User: The target is a bacterial protein, the putative toxin-antitoxin system toxin component, PIN family.

Target sequence: MKIILDTNVILSAFLTHGLSSRVLDISIDKHELYISQWILDKLFNALTNKLTITLEDLLRVKNFTKNVFIQVKPEGEKPNICRDADDNHILWLATYIEADLIISGDKDLLDLIKYKNILIISPRDFMERYKE

Starting minibinder: QEPPPLPASLAELLEEAYRHPALRRNLQAFFRSGDSGKEGFRAFRRAKREAVREAGFEEIFREYFRRQ

A model of the two together, with the target as the first chain:
């Protein structure tokens, strides 16, 4: 499956012990992970500004993301259906790559349930449906 | 009986986790290993489970994500 993780799911997978960490593990093993520069920039900004990681460790995170995610630059008209610009950028990437899943804990995205043919589910829902 | 209150936001939870020496060392060790494949991430997750237990963060994470 083609899967997009929102920034907070990626951060939680690294920093906490929970379902997001398990979701990332399964996705690395069995699925195709896609990311845009927008999501990468949000991830790197959180790591540097809130967690103050070193530049050396940031370079290692950049190498990890290059090895794990297929980086894509969306083209065409960006959706403008969500109040949060970050959510619209996630939908833009998802539409452009014809994603199967968006995995997020954000209620505004989850309340859509589905965008076009793209399912929007929580890490818990992913584990219930796709843990195998 | 004096557990700290649950963080109000995910950002606060992540900041508390990163401040703990055991959790910070676990994350830094993963990034510095250079093993970014599926086996490397699995080893990181196993080590993180132990670091979370040693740091006493199991209940805080469980309760925070239960509210999600």
């Amino acid at each position: 499956m083609k899967i997009i993780l929102d920034t907070n799911v990626i951060l939680s997978a690294f920093l906490t012990h929970g379902l997001s960490s398990r979701v990332l593990d399964i996705s690395i093993d069995k699925h195709e992970l896609y990311i845009s520069q927008w999501i990468l920039d949000k991830l790197f900004n959180a790591l540097t500004n809130k967690l103050t990681i070193t530049l050396e460790d940031l370079l290692r995170v950049k190498n990890f993301t290059k090895n794990v995610f297929i980086q894509v630059k969306p083209e065409g008209e960006k959706p403008n259906i969500c109040r949060d610009a970050d959510d619209n950028h996630i939908l833009w990437l998802a539409t452009y790559i014809e994603a199967d899943l968006i995995i997020s804990g954000d209620k505004d995205l989850l309340d859509l349930i589905k965008y076009k043919n793209i399912l929007i589910i929580s890490p818990r829902d992913f584990m219930e449906r796709y843990k195998e | 009986q004096e557990p700290p209150p649950l963080p109000a936001s995910l950002a606060e939870l992540l900041e508390e986790a990163y401040r703990h020496p055991a959790l910070r060392r676990n994350l830094q060790a993963f990034f510095r290993s250079g093993d970014s494949g599926k086996e490397g991430f699995r080893a990181f997750r196993r080590a993180k489970r132990e670091a979370v237990r040693e740091a006493g963060f199991e209940e805080i994470f469980r309760e925070y994500f239960r509210r999600q």

Expert: Every structure and binding outcome here comes from computation rather than experiment.

User: The first trial is F41M. Binder Phe41 rests against target Phe14, Leu24, Asp25, Ile28 and Phe64. What happens?

Expert: Predicted affinity falls sharply, and no reliable bound structure emerges. A flexible methionine probably cannot fill this largely hydrophobic site as the broad ring does.

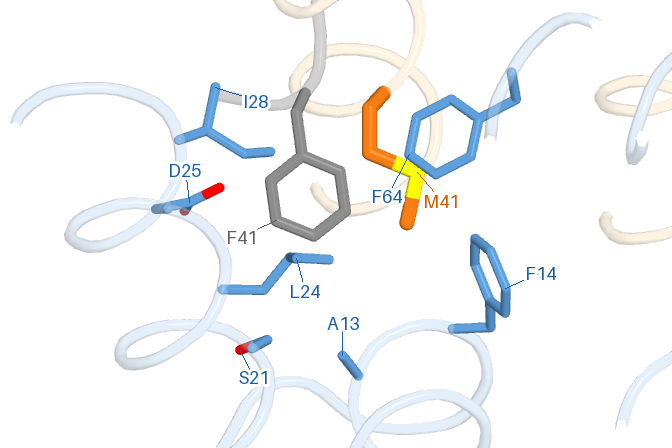
F41M near target Phe14, Leu24, Ile28 and Phe64, with the old side chain gray, the new one orange and target residues blue. In every panel, a dashed line is a polar contact in that particular model; the text goes by what most predictions agree on, which may be fewer bonds.

User: What about L27H with F44P? Binder Leu27 touches target Phe14 and Leu15, and binder Phe44 also meets that phenylalanine.

Expert: The pair is expected to hurt badly, leaving the binder's placement uncertain. Histidine brings polarity to a greasy patch and proline may disrupt the binder's third helix, so either could be responsible.

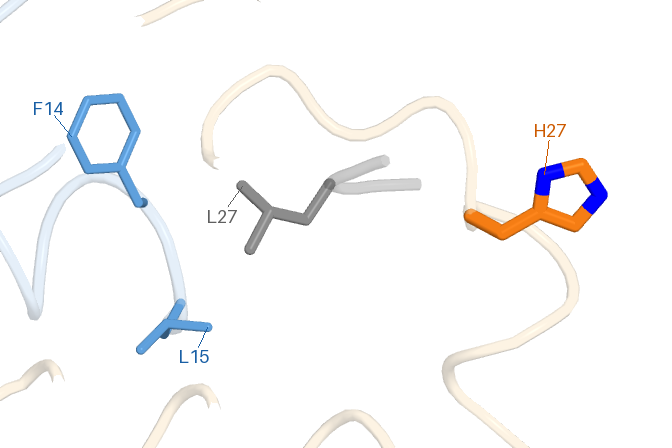
L27H, overlaid on the earlier design's pose, beside target Phe14 and Leu15.

User: And L13Y with E15F? Binder Leu13 only grazes target Thr16, while binder Glu15 brushes target Lys50 and Leu51.

Expert: This scores far below the parent sequence and yields no dependable complex. Such faint original contacts do not explain the loss.

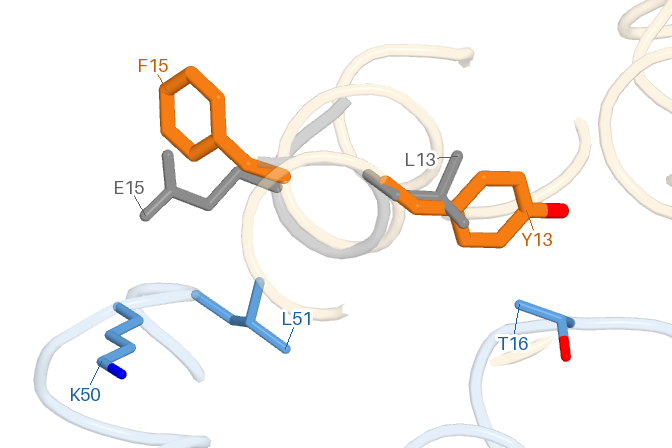
L13Y and E15F near target Thr16, Lys50 and Leu51.

User: What does F44L do on its own, replacing the binder ring that lies against target Phe14?

Expert: It is predicted to diminish binding greatly, with no trustworthy pose. Leucine is still hydrophobic, so the ring's size or flat shape seems to matter.

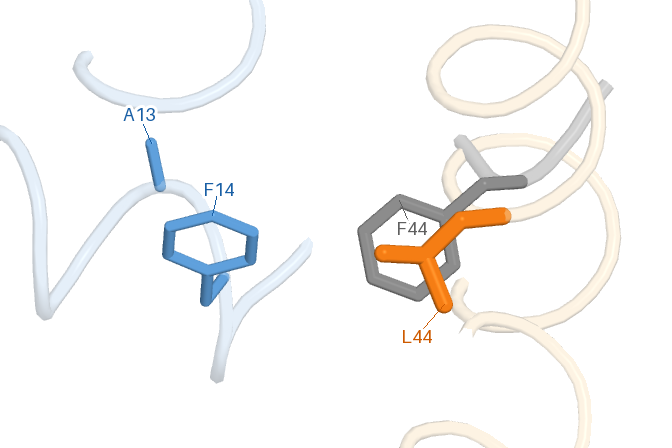
F44L beside target Ala13 and Phe14.

User: Suppose K38R accompanies F44V. Binder Lys38 forms a salt bridge with target Asp29, and binder Phe44 contacts target Phe14.

Expert: The predicted effect is strongly negative, and the new contacts cannot be established. Arginine preserves the charge, so the missing ring is the likelier cause, given F44L.

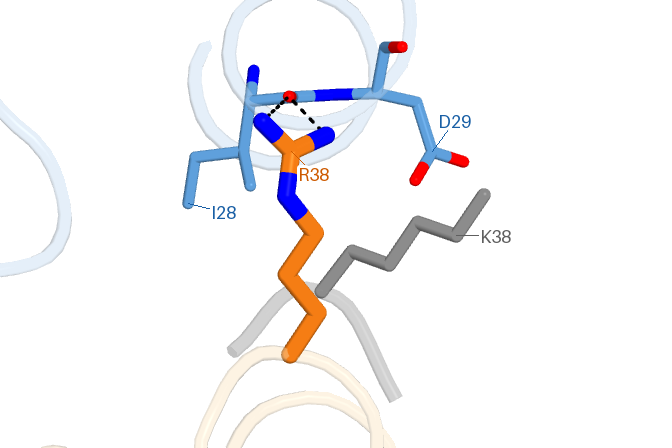
K38R near target Ile28 and Asp29.

User: How about Y18Q and R42W? Binder Tyr18 lies against target Leu15, Leu51 and Ile53, while binder Arg42 pairs with target Asp25 and Asp29.

Expert: Predicted affinity drops steeply, without a credible bound arrangement. Glutamine offers less hydrophobic surface and tryptophan cannot form salt bridges, so both may contribute.

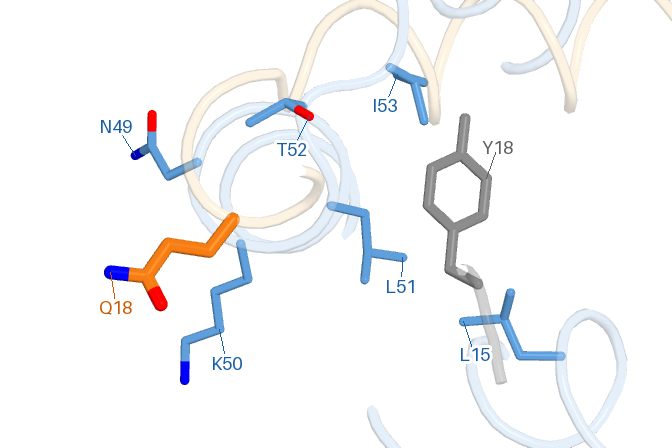
Y18Q, overlaid on the earlier design's pose, near target Leu15, Leu51 and Ile53.

User: Now take E15D with F44L. Binder Glu15 skims target Lys50 and Leu51, and binder Phe44 meets target Phe14.

Expert: These are expected to hurt severely, and the binder cannot be placed reliably. F44L did that alone, so this says little about aspartate. The starting design remains the parent sequence.

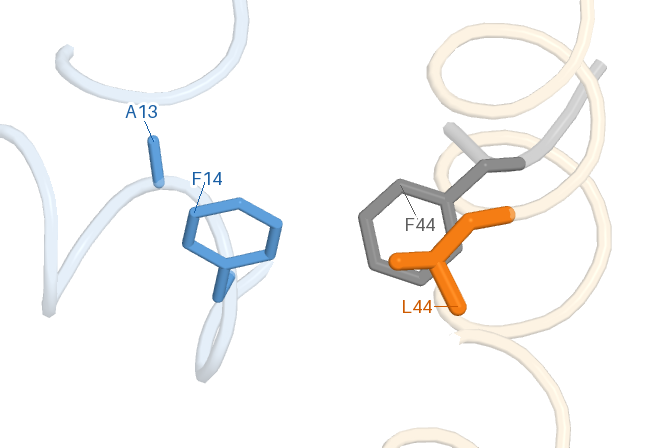
F44L with target Ala13 and Phe14.

User: What follows from L27F with F65D? Binder Leu27 touches target Phe14 and Leu15, and binder Phe65 touches target Thr16.

Expert: Together they are predicted to boost binding greatly, and both enter the parent sequence. Binder Phe27 reaches target Leu15, Leu47, Ile53 and Val61. Binder Asp65 sits against target Gly18 and Leu19, hydrogen bonds to the latter's backbone, and uses its own backbone to bond with target Arg124. Fuller hydrophobic packing and new polar contacts could both help, but neither substitution is tested alone.

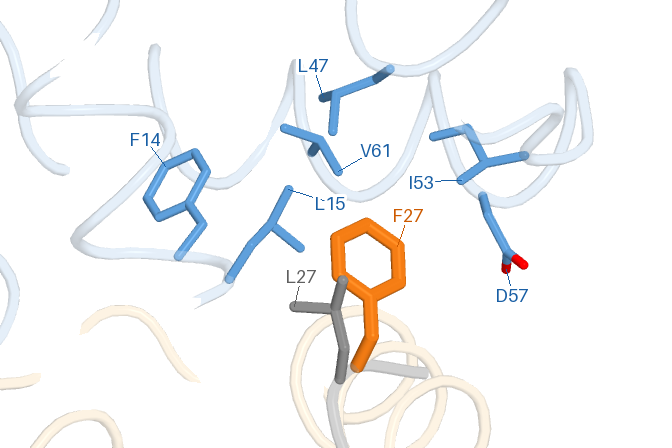
L27F among target Phe14, Leu15, Leu47, Ile53 and Val61.

User: How does K38H fare, given binder Lys38's salt bridge to target Asp29?

Expert: It scores below the parent sequence. Binder His38 hydrogen bonds to target Asp25 and touches Ile28 and Asp29, but the salt bridge disappears. A mostly neutral histidine probably suits this acidic patch less well.

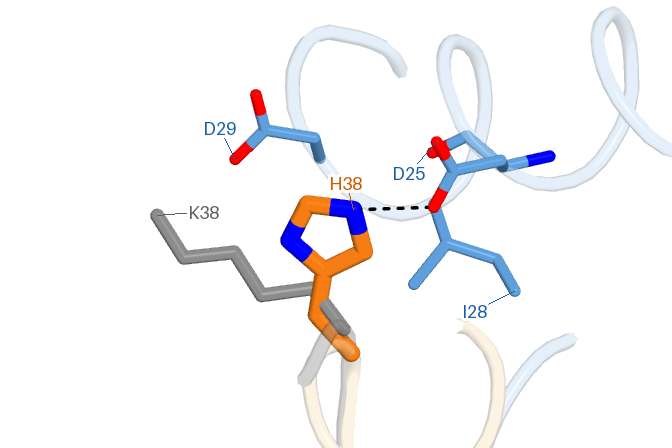
K38H beside target Asp25, Ile28 and Asp29.

User: And S36L? Binder Ser36, in a loop, touches target Phe64 and hydrogen bonds to target Asn67.

Expert: Predicted affinity rises, and the substitution is carried forward. Binder Leu36 nestles against target Arg60 and Phe64, while its backbone bonds to Asn67. It likely adds nonpolar coverage without giving up the polar link, although contacts also shift elsewhere.

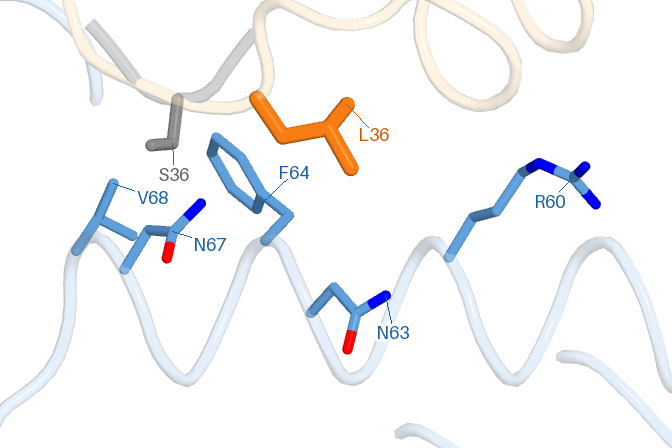
S36L near target Arg60, Phe64 and Asn67.

User: Consider R32H with R45Y. Binder Arg32 forms a salt bridge with target Asp57 and touches Arg60. Binder Arg45 bridges to target Asp25, hydrogen bonds to Ser21 and lies near Arg22.

Expert: The combination is predicted to diminish binding substantially. Binder His32 touches target Glu56 and Arg60 and hydrogen bonds to Asp57, while binder Tyr45 lies against target His17, Ser21 and Arg22. Both salt bridges vanish, and either loss might be to blame.

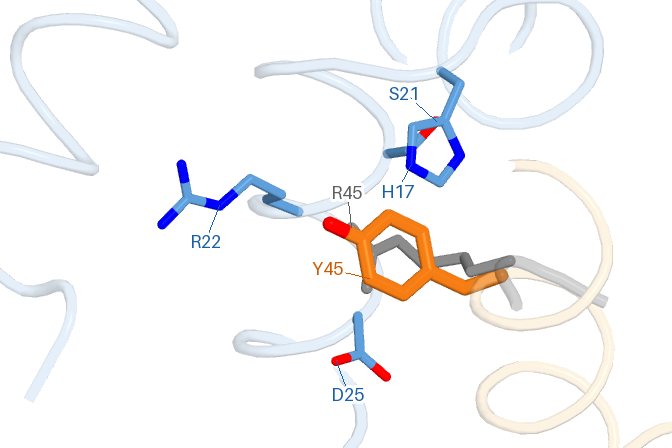
R45Y near target His17, Ser21, Arg22 and Asp25.

User: What about F30L and R49L? Binder Phe30 leans on target Phe64, and binder Arg49 on target His17.

Expert: This variant scores far below the parent sequence. Binder Leu49 keeps the histidine contact, but binder Leu30 hardly reaches target Phe64. Lost aromatic packing is a plausible cause, though removing the arginine's charge may also matter.

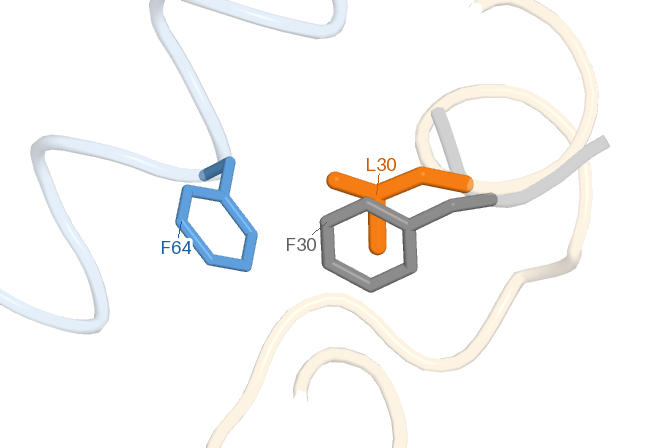
F30L beside target Phe64.

User: What if R45Y comes alone, replacing the binder arginine that meets target Ser21, Arg22 and Asp25?

Expert: Predicted affinity is essentially unchanged, so the parent sequence stays. The tyrosine again meets target His17, Ser21 and Arg22, and binder Lys48 gains a hydrogen bond to that serine. This, plus less repulsion from target Arg22, may offset the lost salt bridge. The result implicates R32H, alone or in combination, in the earlier drop.

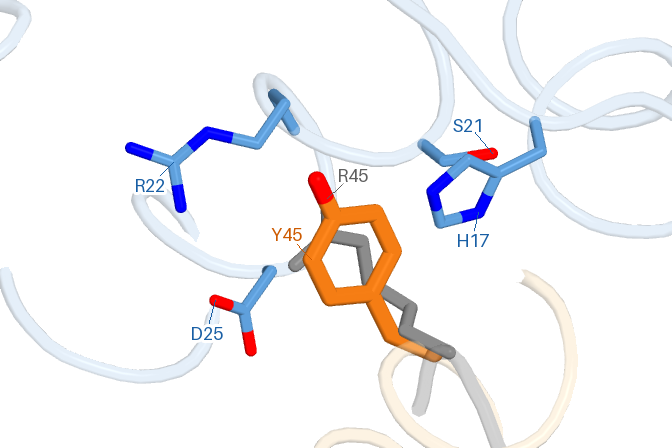
R45Y with target His17, Ser21, Arg22 and Asp25.

User: How do L14F and D65S fare? Binder Leu14 touches target Leu11 and Leu15, while binder Asp65 engages target Gly18, Leu19 and Arg124.

Expert: The predicted effect is large and negative. Binder Phe14 adds contacts with target Ser12, Thr16 and Leu51, whereas binder Ser65 keeps only the bond to target Leu19's backbone. The ring may crowd its site, or the aspartate's contacts may be missed.

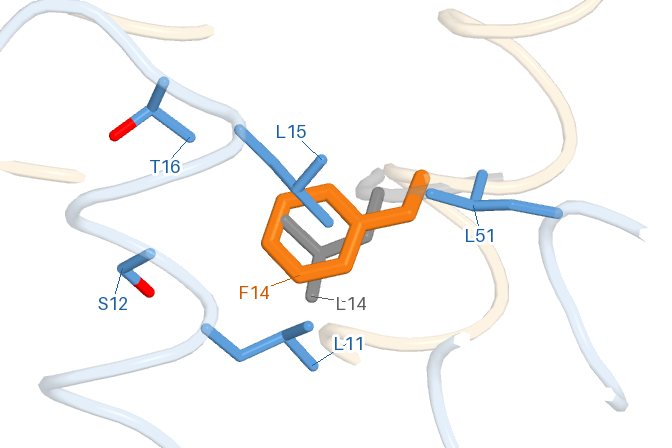
L14F among target Leu11, Ser12, Leu15, Thr16 and Leu51.

User: And E15I with F31L? Binder Glu15 now touches target Leu51, and binder Phe31 meets target Phe14, Arg60, Val61 and Phe64.

Expert: The pair is expected to help, and both join the parent sequence. Binder Ile15 contacts target Leu51, binder Leu31 fits against target Asp57, Arg60 and Val61, and binder Phe41 picks up target Phe14. Isoleucine may suit its nonpolar neighbor better, or the smaller leucine may let nearby rings settle.

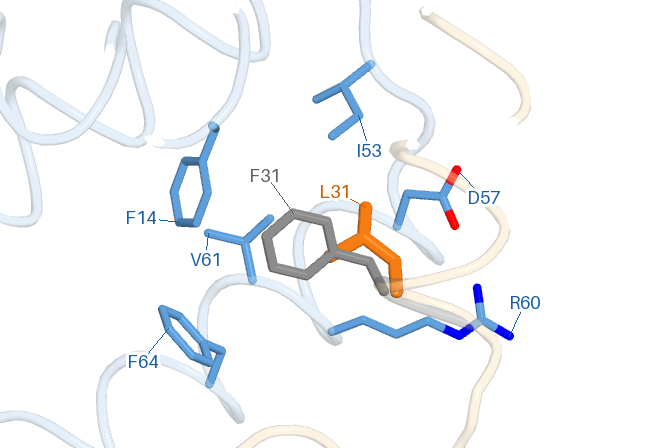
F31L near target Phe14, Asp57, Arg60, Val61 and Phe64.

User: What comes of I15L with R45L? Binder Ile15 touches target Leu51, and binder Arg45 engages target Ser21, Arg22 and Asp25.

Expert: The predicted effect is about neutral, and neither is kept. Binder Leu15 still meets target Leu51, and binder Leu45 touches target Ser21 and Asp25. Binder Lys48 again bonds to that serine, perhaps compensating for the arginine's lost polar contacts.

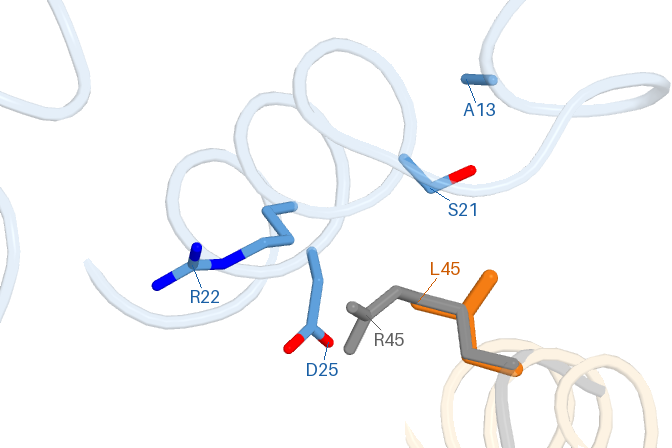
R45L near target Ser21, Arg22 and Asp25.

User: Which design is best overall?

Expert: The one carrying E15I, L27F, F31L, S36L and F65D has a confidently modelled interface and is predicted to bind far better than the start.

Its sequence is: QEPPPLPASLAELLIEAYRHPALRRNFQAFLRSGDLGKEGFRAFRRAKREAVREAGFEEIFREYDRRQ

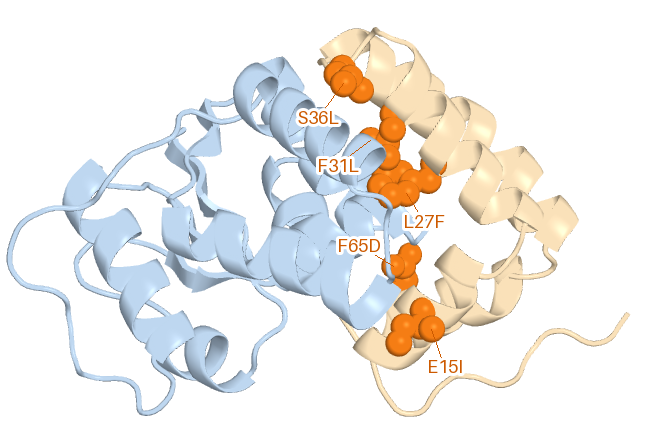
The whole final complex, with the target pale blue, the binder pale orange and side chains that differ from the start as orange spheres.

User: What does this target want from a binder?

Expert: The predictions favor well-fitted hydrophobic side chains over target Phe14, Leu15, Leu51 and Phe64. The clearest evidence supports aromatic rings at binder positions 41 and 44, and leucine at 36. Paired substitutions suggest, less directly, keeping binder Leu14, Tyr18, Phe27, Phe30 and Leu31, with isoleucine or leucine at 15.

Around that core, they favor binder Arg32, Lys38 and probably Arg42 facing target Asp57, Asp29 and Asp25, and possibly binder Asp65 beside target Leu19's backbone. Binder position 45 is more forgiving, accepting arginine, tyrosine or, alongside I15L, leucine.

They disfavor replacing the rings at binder positions 41 and 44 with smaller side chains, and trading the salt bridges at 38 and probably 32 for histidine's hydrogen bonds. Polar residues in the hydrophobic patch and proline within a helix also look risky, though neither is tested alone.